Side-chain swaps in a minibinder against a Bordetella DUF4142 protein

The target is a DUF4142 domain-containing protein from Bordetella.

Target sequence: MKLYRAALLCSIAAFVGLAGCASRDNGGRGPMLSGSDQTFLENAAQGNQAEIQGSKMALDKSSSSEVRAFAQTMIKDHTAANEKLVALATRKGYNPPTAPSMMQATELKGLNLFSGNAFDKAYVDRIGIAAHEATIKQFETAASGANDADIRAFAQGLLPALRHHLEMAQALNQQQKQQ

Starting binder sequence: SENEENIETAARAIRVLEEILEKLEKAEEEAEEDEKEEIEQKIFYLKELIEFLKELKEKLEEDQ

Here is the predicted structure of the unmutated complex.
């Protein structure tokens, strides 16, 4: 068991040298998506997958009813958001990724090594707060500056839910700090 | 104990990530202009993660 955990941490070290950029040029036909619009959709899809996988892990590992309730909300909302994202991307000729980024996948593997209250604190801080802060910044940029009008509308439409998720995570984090 | 195992896990993760960060910082110095932004984003991400793990480890140590 301890050797397995050590081997998993060594897998994080391999992260540096990998050509793990699964940048896909699958649907670039004509001027349907600019490079920056495609990158936004790619990042959003990867973020949804990281949120879903991290929250499924929390349902498996956490005994906190509050953490588990938050995780259930994340799975539901990010699954629904990702369905909308995939439909939009497909209409624009782009097939977004179906897995987290390499960096996100590595962090999820690291998160899985923690247990008990330490897992809960790490999940809430990293998946609940840090990931949502990064996603909100990306969505704010796309909402005001994406080249495609449907992508701007998609980003604008999801920002209220993303901000609510962050507020929930921040409230949960305060509870975890005082425990 | 579970707490001691979590402390050890955090310490090991920090050490591994600091080694990766050092390599990324060297790679950034040698990178072409069009590659630097991506490497900088990875550096920022790792620094935030390392900071969190150090805070987590410190809190776990206070509970011993």
């Amino acid at each position: 068991m301890k050797l397995y955990r050590a081997a998993l941490l060594c897998s994080i070290a391999a992260f540096v040298g990998l050509a793990g950029c699964a940048s896909r040029d699958n649907g670039g036909r004509g001027p349907m998506l600019s490079g920056s619009d495609q990158t936004f959709l790619e990042n959003a899809a990867q973020g949804n997958q990281a949120e879903i996988q991290g929250s499924k892990m929390a349902l498996d590992k956490s005994s906190s009813s509050e953490v588990r309730a938050f995780a259930q909300t994340m799975i539901k909302d990010h699954t629904a958001a990702n369905e909308k994202l995939v439909a939009l991307a497909t209409r624009k000729g782009y097939n977004p990724p179906t897995a987290p980024s390499m960096m996100q996948a590595t962090e999820l593997k690291g998160l899985n090594l923690f247990s008990g209250n330490a897992f809960d604190k790490a999940y809430v801080d990293r998946i609940g707060i840090a990931a949502h802060e990064a996603t909100i910044k990306q969505f704010e940029t796309a909402a005001s500056g994406a080249n495609d009008a449907d992508i701007r509308a998609f980003a604008q439409g999801l920002l209220p839910a993303l901000r609510h998720h962050l507020e929930m995570a921040q409230a949960l984090n305060q509870q975890q700090k005082q425990q | 104990s579970e707490n001691e195992e979590n402390i050890e896990t955090a310490a090991r993760a920090i050490r591994v990530l600091e080694e990766i960060l050092e390599k990324l910082e060297k790679a950034e110095e040698e990178a072409e202009e069009d590659e630097k932004e991506e490497i900088e984003q990875k550096i920022f991400y790792l620094k935030e993660l390392i900071e969190f793990l150090k805070e987590l480890k410190e809190k776990l140590e206070e509970d011993q």

Nothing here is measured in a lab: every structure and every outcome is a computed prediction.

The first design puts tryptophan in place of the binder's Lys42, and predicted affinity falls far below that of the starting sequence, the initial reference. Lys42, on the second helix, lies against target Met103. Tryptophan keeps that contact and reaches target Leu8, but the binder shifts and its Leu49 loses target Glu107. The bulky ring may force a poorer fit, and Lys42 stays.

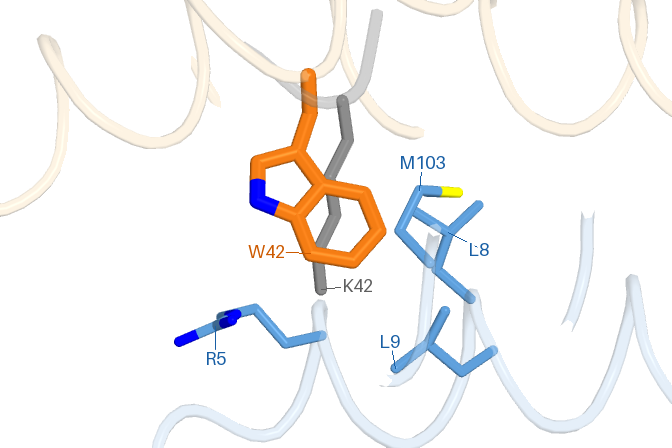
Tryptophan in place of Lys42 near target Leu8 and Met103, with the old side chain gray, the new one orange and target residues blue. In every panel, a dashed line is a polar contact in that particular model; a bond that most other predictions lack is treated as absent in the text.

With tyrosine in place of Glu2 and isoleucine in place of Phe52, the design ranks far worse. In the reference, Glu2 on the first helix hydrogen-bonds to target Ser115 and the backbone of Gly116, while Phe52 on the second rests on target Ala122, Asp125 and Arg126. The variant has no reliable placement, and either swap could be responsible. Both are dropped.

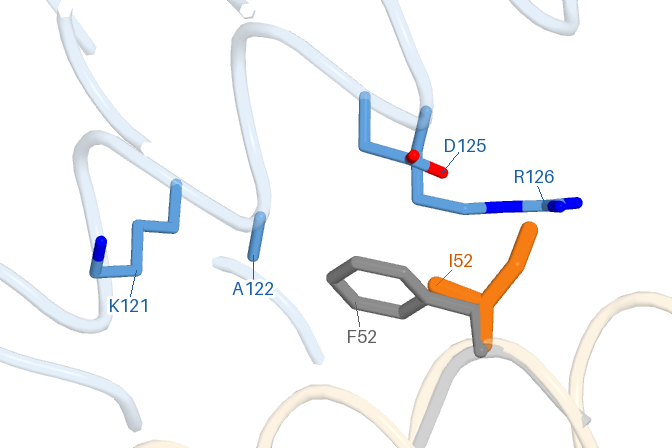
Isoleucine in place of Phe52, laid onto the earlier pose beside target Ala122, Asp125 and Arg126.

Tryptophan in place of Ile20 lowers predicted affinity. This first-helix isoleucine nestles against target Ile12, Ala13 and Val16, whereas the tryptophan only grazes target Thr106 in a shifted pose. The ring seems to give up a hydrophobic contact without finding a substitute, so Ile20 is retained.

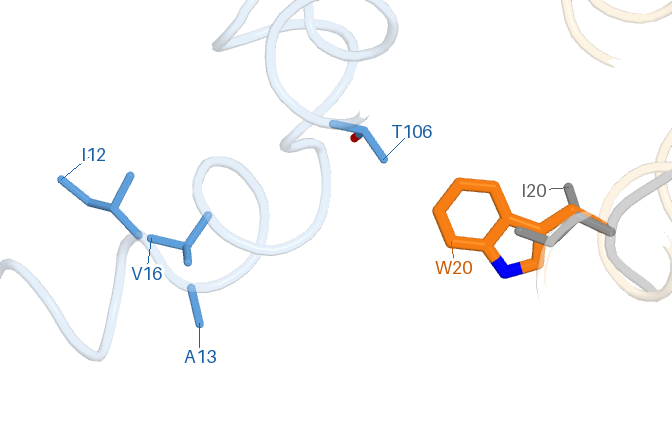
Tryptophan in place of Ile20, with target Ile12, Ala13, Val16 and Thr106.

A design with leucine in place of Asn6 and glutamate in place of Lys59 scores far below the reference, and its position on the target becomes uncertain. Asn6 had touched target Phe114 and Ala118 and hydrogen-bonded to the backbone of Ser115, a bond that leucine's side chain cannot make. Lys59 had only brushed target Lys177. The lost bond is the likelier cause, though the swaps are not tested separately. Neither is kept.

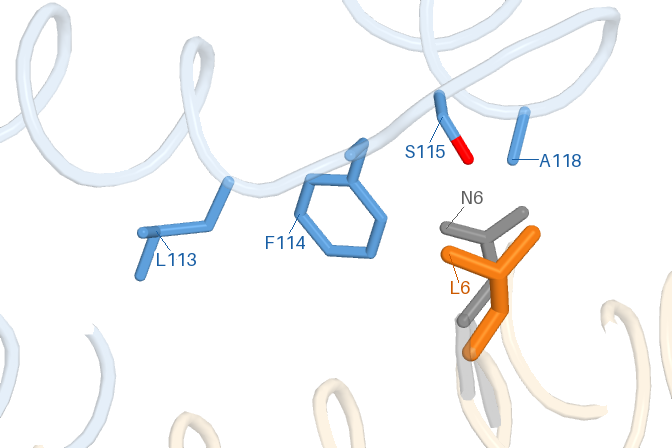
Leucine in place of Asn6, laid onto the earlier pose near target Phe114, Ser115 and Ala118.

Phenylalanine in place of Tyr45 leaves predicted affinity about the same. The tyrosine, on the second helix, lies on target Met103 and hydrogen-bonds to its backbone and to target Glu107. Phenylalanine lacks the hydroxyl but leans on both residues, and the binder's Leu46 also reaches Met103. The hydrogen bonds appear dispensable while the ring remains. The reference keeps tyrosine.

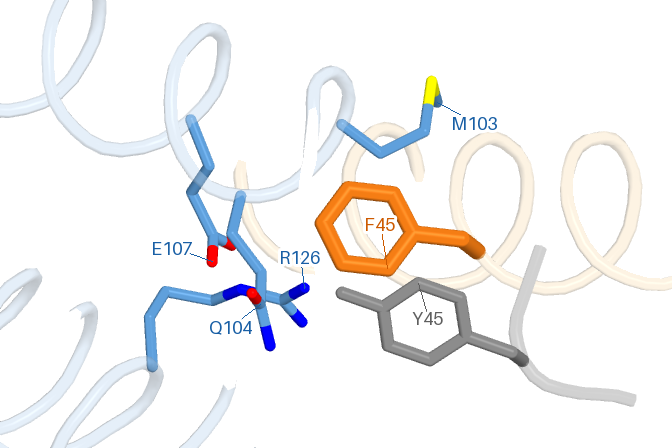
Phenylalanine in place of Tyr45, beside target Met103 and Glu107.

With leucine in place of Tyr45, predicted affinity is far lower, and no dependable pose emerges. Since phenylalanine is tolerated, the missing hydroxyl is an unlikely explanation. A shorter, branched side chain probably cannot cover target Met103 as a flat ring does. The swap is discarded.

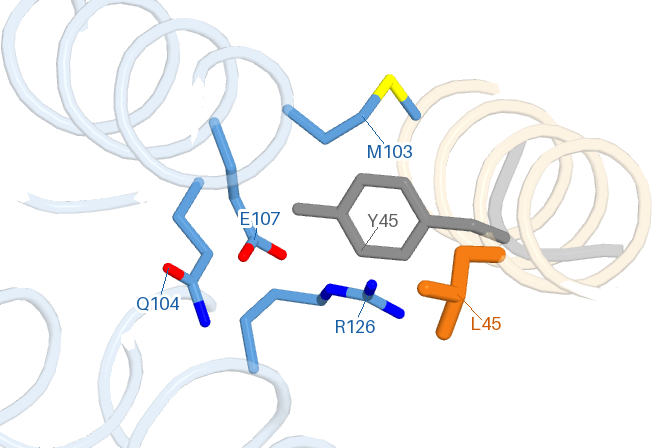
Leucine in place of Tyr45, with target Met103, Gln104 and Glu107.

Tryptophan in place of Phe52 raises predicted affinity. The larger ring keeps the contacts with target Ala122, Asp125 and Arg126 and adds a hydrogen bond to Asp125, which its ring NH can donate and phenylalanine cannot. As the pose adjusts, the binder's Leu46 gains target Met103 and its Ile20 loses target Ile12. A broad ring with a donor seems to suit this partly charged patch. This design becomes the reference.

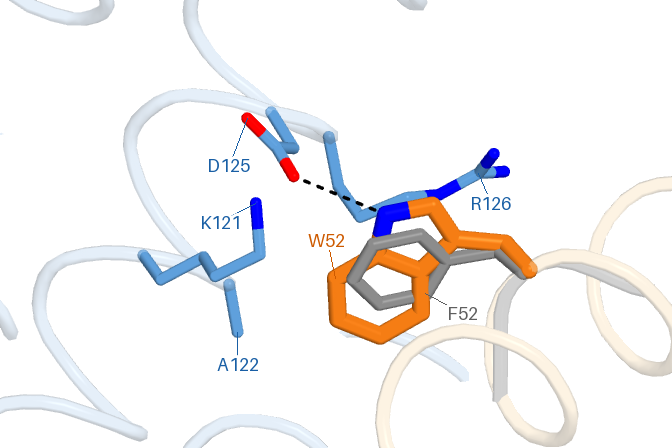
Tryptophan in place of Phe52 near target Ala122, Asp125 and Arg126, with the old binder laid onto the new pose.

With aspartate in place of Gln41, the design ranks about level with the reference. Neither side chain at this second-helix position holds a lasting contact with the target, which fits the outcome, although the pose moves. Gln41 stays.

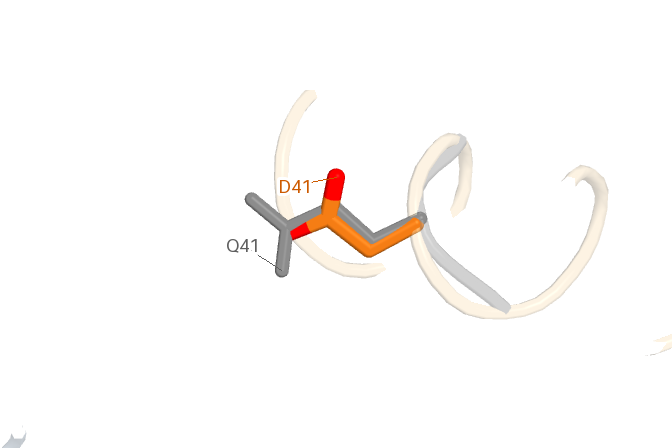
Aspartate in place of Gln41, with no target residue close enough to be drawn.

Predicted affinity falls sharply with tryptophan in place of Glu48. The glutamate, on the second helix, only skims target Arg126, and the variant cannot be placed with confidence. So light a contact hardly explains the drop, though a large ring might crowd this edge of the interface. The swap is set aside.

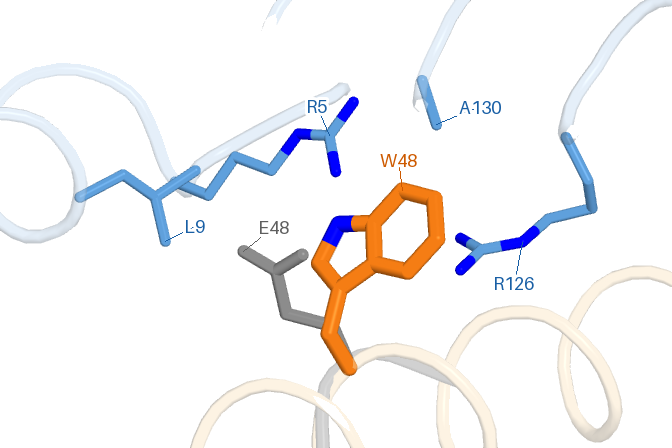
Tryptophan in place of Glu48, laid onto the earlier pose near target Arg126 and Ala130.

Glutamate in place of Lys42, together with glutamine in place of Glu48, ranks far worse and yields no trustworthy pose. The first swap shortens the side chain that lay on target Met103 and reverses its charge, and the second removes a negative charge near target Arg126. This design alone cannot tell their effects apart, and neither goes forward.

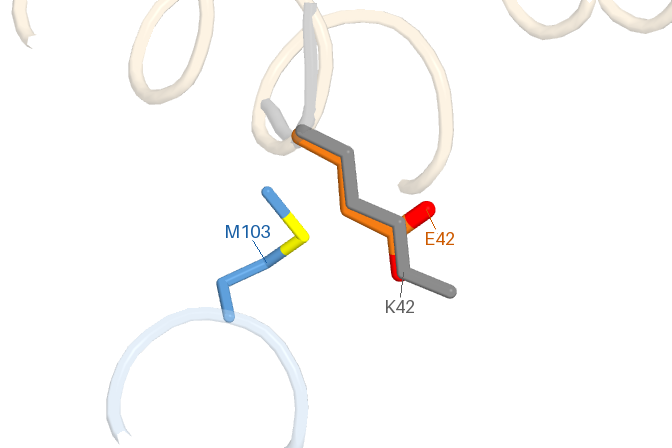
Glutamate in place of Lys42, laid onto the earlier pose beside target Met103.

Phenylalanine in place of Leu56 scores above the reference. Leucine, late in the second helix, touched target Phe114 and Lys121, while the new ring sits against Phe114, Ala118 and Ala122. Small alanines plausibly leave room that an aromatic ring fills better. The pose also shifts, so that the binder's Glu48 forms a salt bridge with target Arg126 and its Leu49 loses that arginine. The new reference carries Trp52 and Phe56.

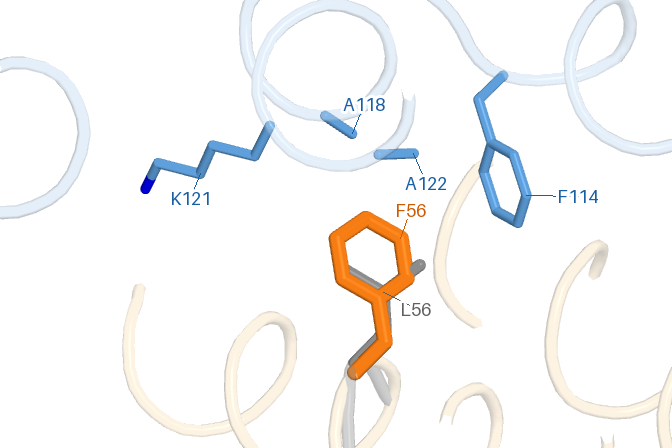
Phenylalanine in place of Leu56 among target Phe114, Ala118, Lys121 and Ala122, with the old binder laid onto the new pose.

With valine in place of Thr9 and leucine in place of Ala13, both on the first helix, predicted affinity is higher. Valine keeps threonine's contacts with target Leu113 and Phe114 while trading a hydroxyl for a methyl group. Alanine made no consistent contact, but leucine reaches target Gly110, Leu113 and Phe114, and the pose adjusts. Fuller nonpolar coverage of this patch probably helps, although neither swap can be credited alone. Both join the reference.

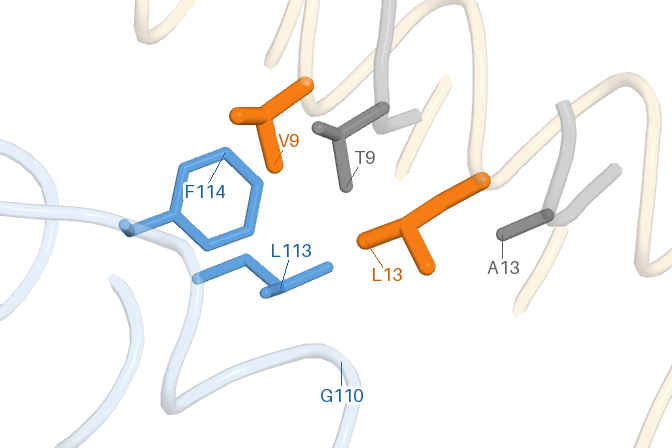
Valine in place of Thr9 and leucine in place of Ala13, with target Gly110, Leu113 and Phe114.

Glutamine in place of Glu48, now on its own, scores about even with the reference. The salt bridge with target Arg126 dwindles to a faint touch, while the binder shifts and its Trp52 picks up target Leu111. The bridge therefore seems inessential. This also points to glutamate at binder position 42 as the trouble in the earlier pair, although the reference has changed since then. Glu48 remains.

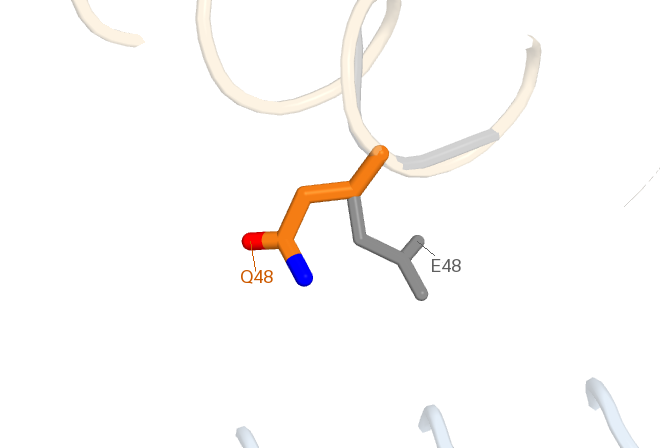
Glutamine in place of Glu48, with no target residue close enough to be drawn.

Arginine in place of Tyr45 ranks worse. In the current reference, tyrosine covers target Met103 and Gln104 and hydrogen-bonds to Glu107. Arginine could in principle pair with that glutamate, yet in the shifted pose it merely grazes Met103. Together with the phenylalanine and leucine results, this suggests that the position needs an aromatic ring. Tyr45 is kept.

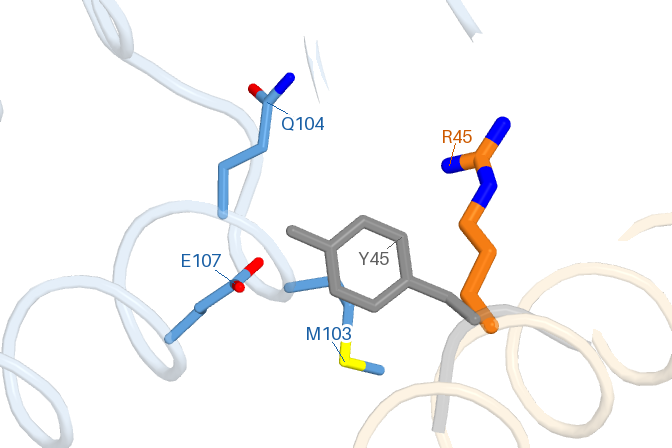
Arginine in place of Tyr45, with target Met103, Gln104 and Glu107.

Serine in place of Glu38 leaves predicted affinity essentially unchanged. The pose moves, but this second-helix position makes no persistent target contact with either side chain. The reference is unaltered.

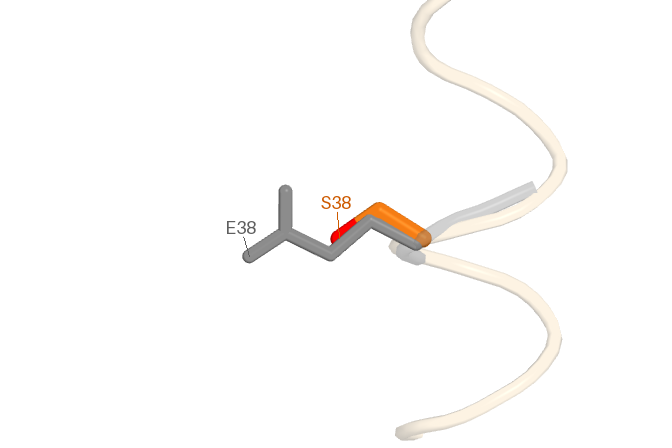
Serine in place of Glu38, with no target residue close enough to be drawn.

The best design overall carries Val9, Leu13, Trp52 and Phe56. It ranks far better than the start, and its interface is predicted with confidence.

Final binder sequence: SENEENIEVAARLIRVLEEILEKLEKAEEEAEEDEKEEIEQKIFYLKELIEWLKEFKEKLEEDQ

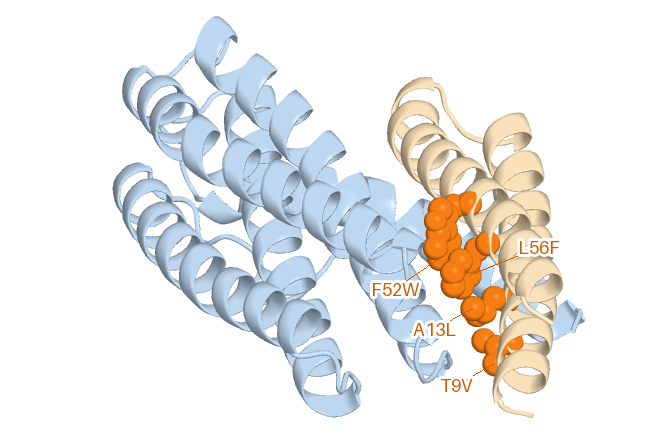
The whole final complex, with the target pale blue, the binder pale orange and the side chains that differ from the start as orange spheres.

Against this target, the predictions favor a binder that surrounds target Phe114 with nonpolar side chains. Val9, Ala10 and Leu13 do so from the binder's first helix, and Leu53 and Phe56 from the second, with the Phe56 ring also covering target Ala118 and Ala122. They favor tryptophan at binder position 52, lying across target Ala122, Asp125 and Arg126 and hydrogen-bonding to the aspartate, and tyrosine or phenylalanine at position 45, over target Met103 and Glu107. Binder Lys42 is best left against Met103. The binder's polar Glu2 and Asn6, which bond to the target loop around Ser115, also seem worth keeping, though each is changed only alongside another swap.

The predictions disfavor tryptophan at binder positions 20, 42 and 48, leucine or arginine at 45, and probably glutamate at 42. They are indifferent to the swaps tried at 38 and 41 and to losing the salt bridge at 48. Added bulk is not favored everywhere: in the designs that rank better, it extends a contact with the target surface between Gly110 and Arg126.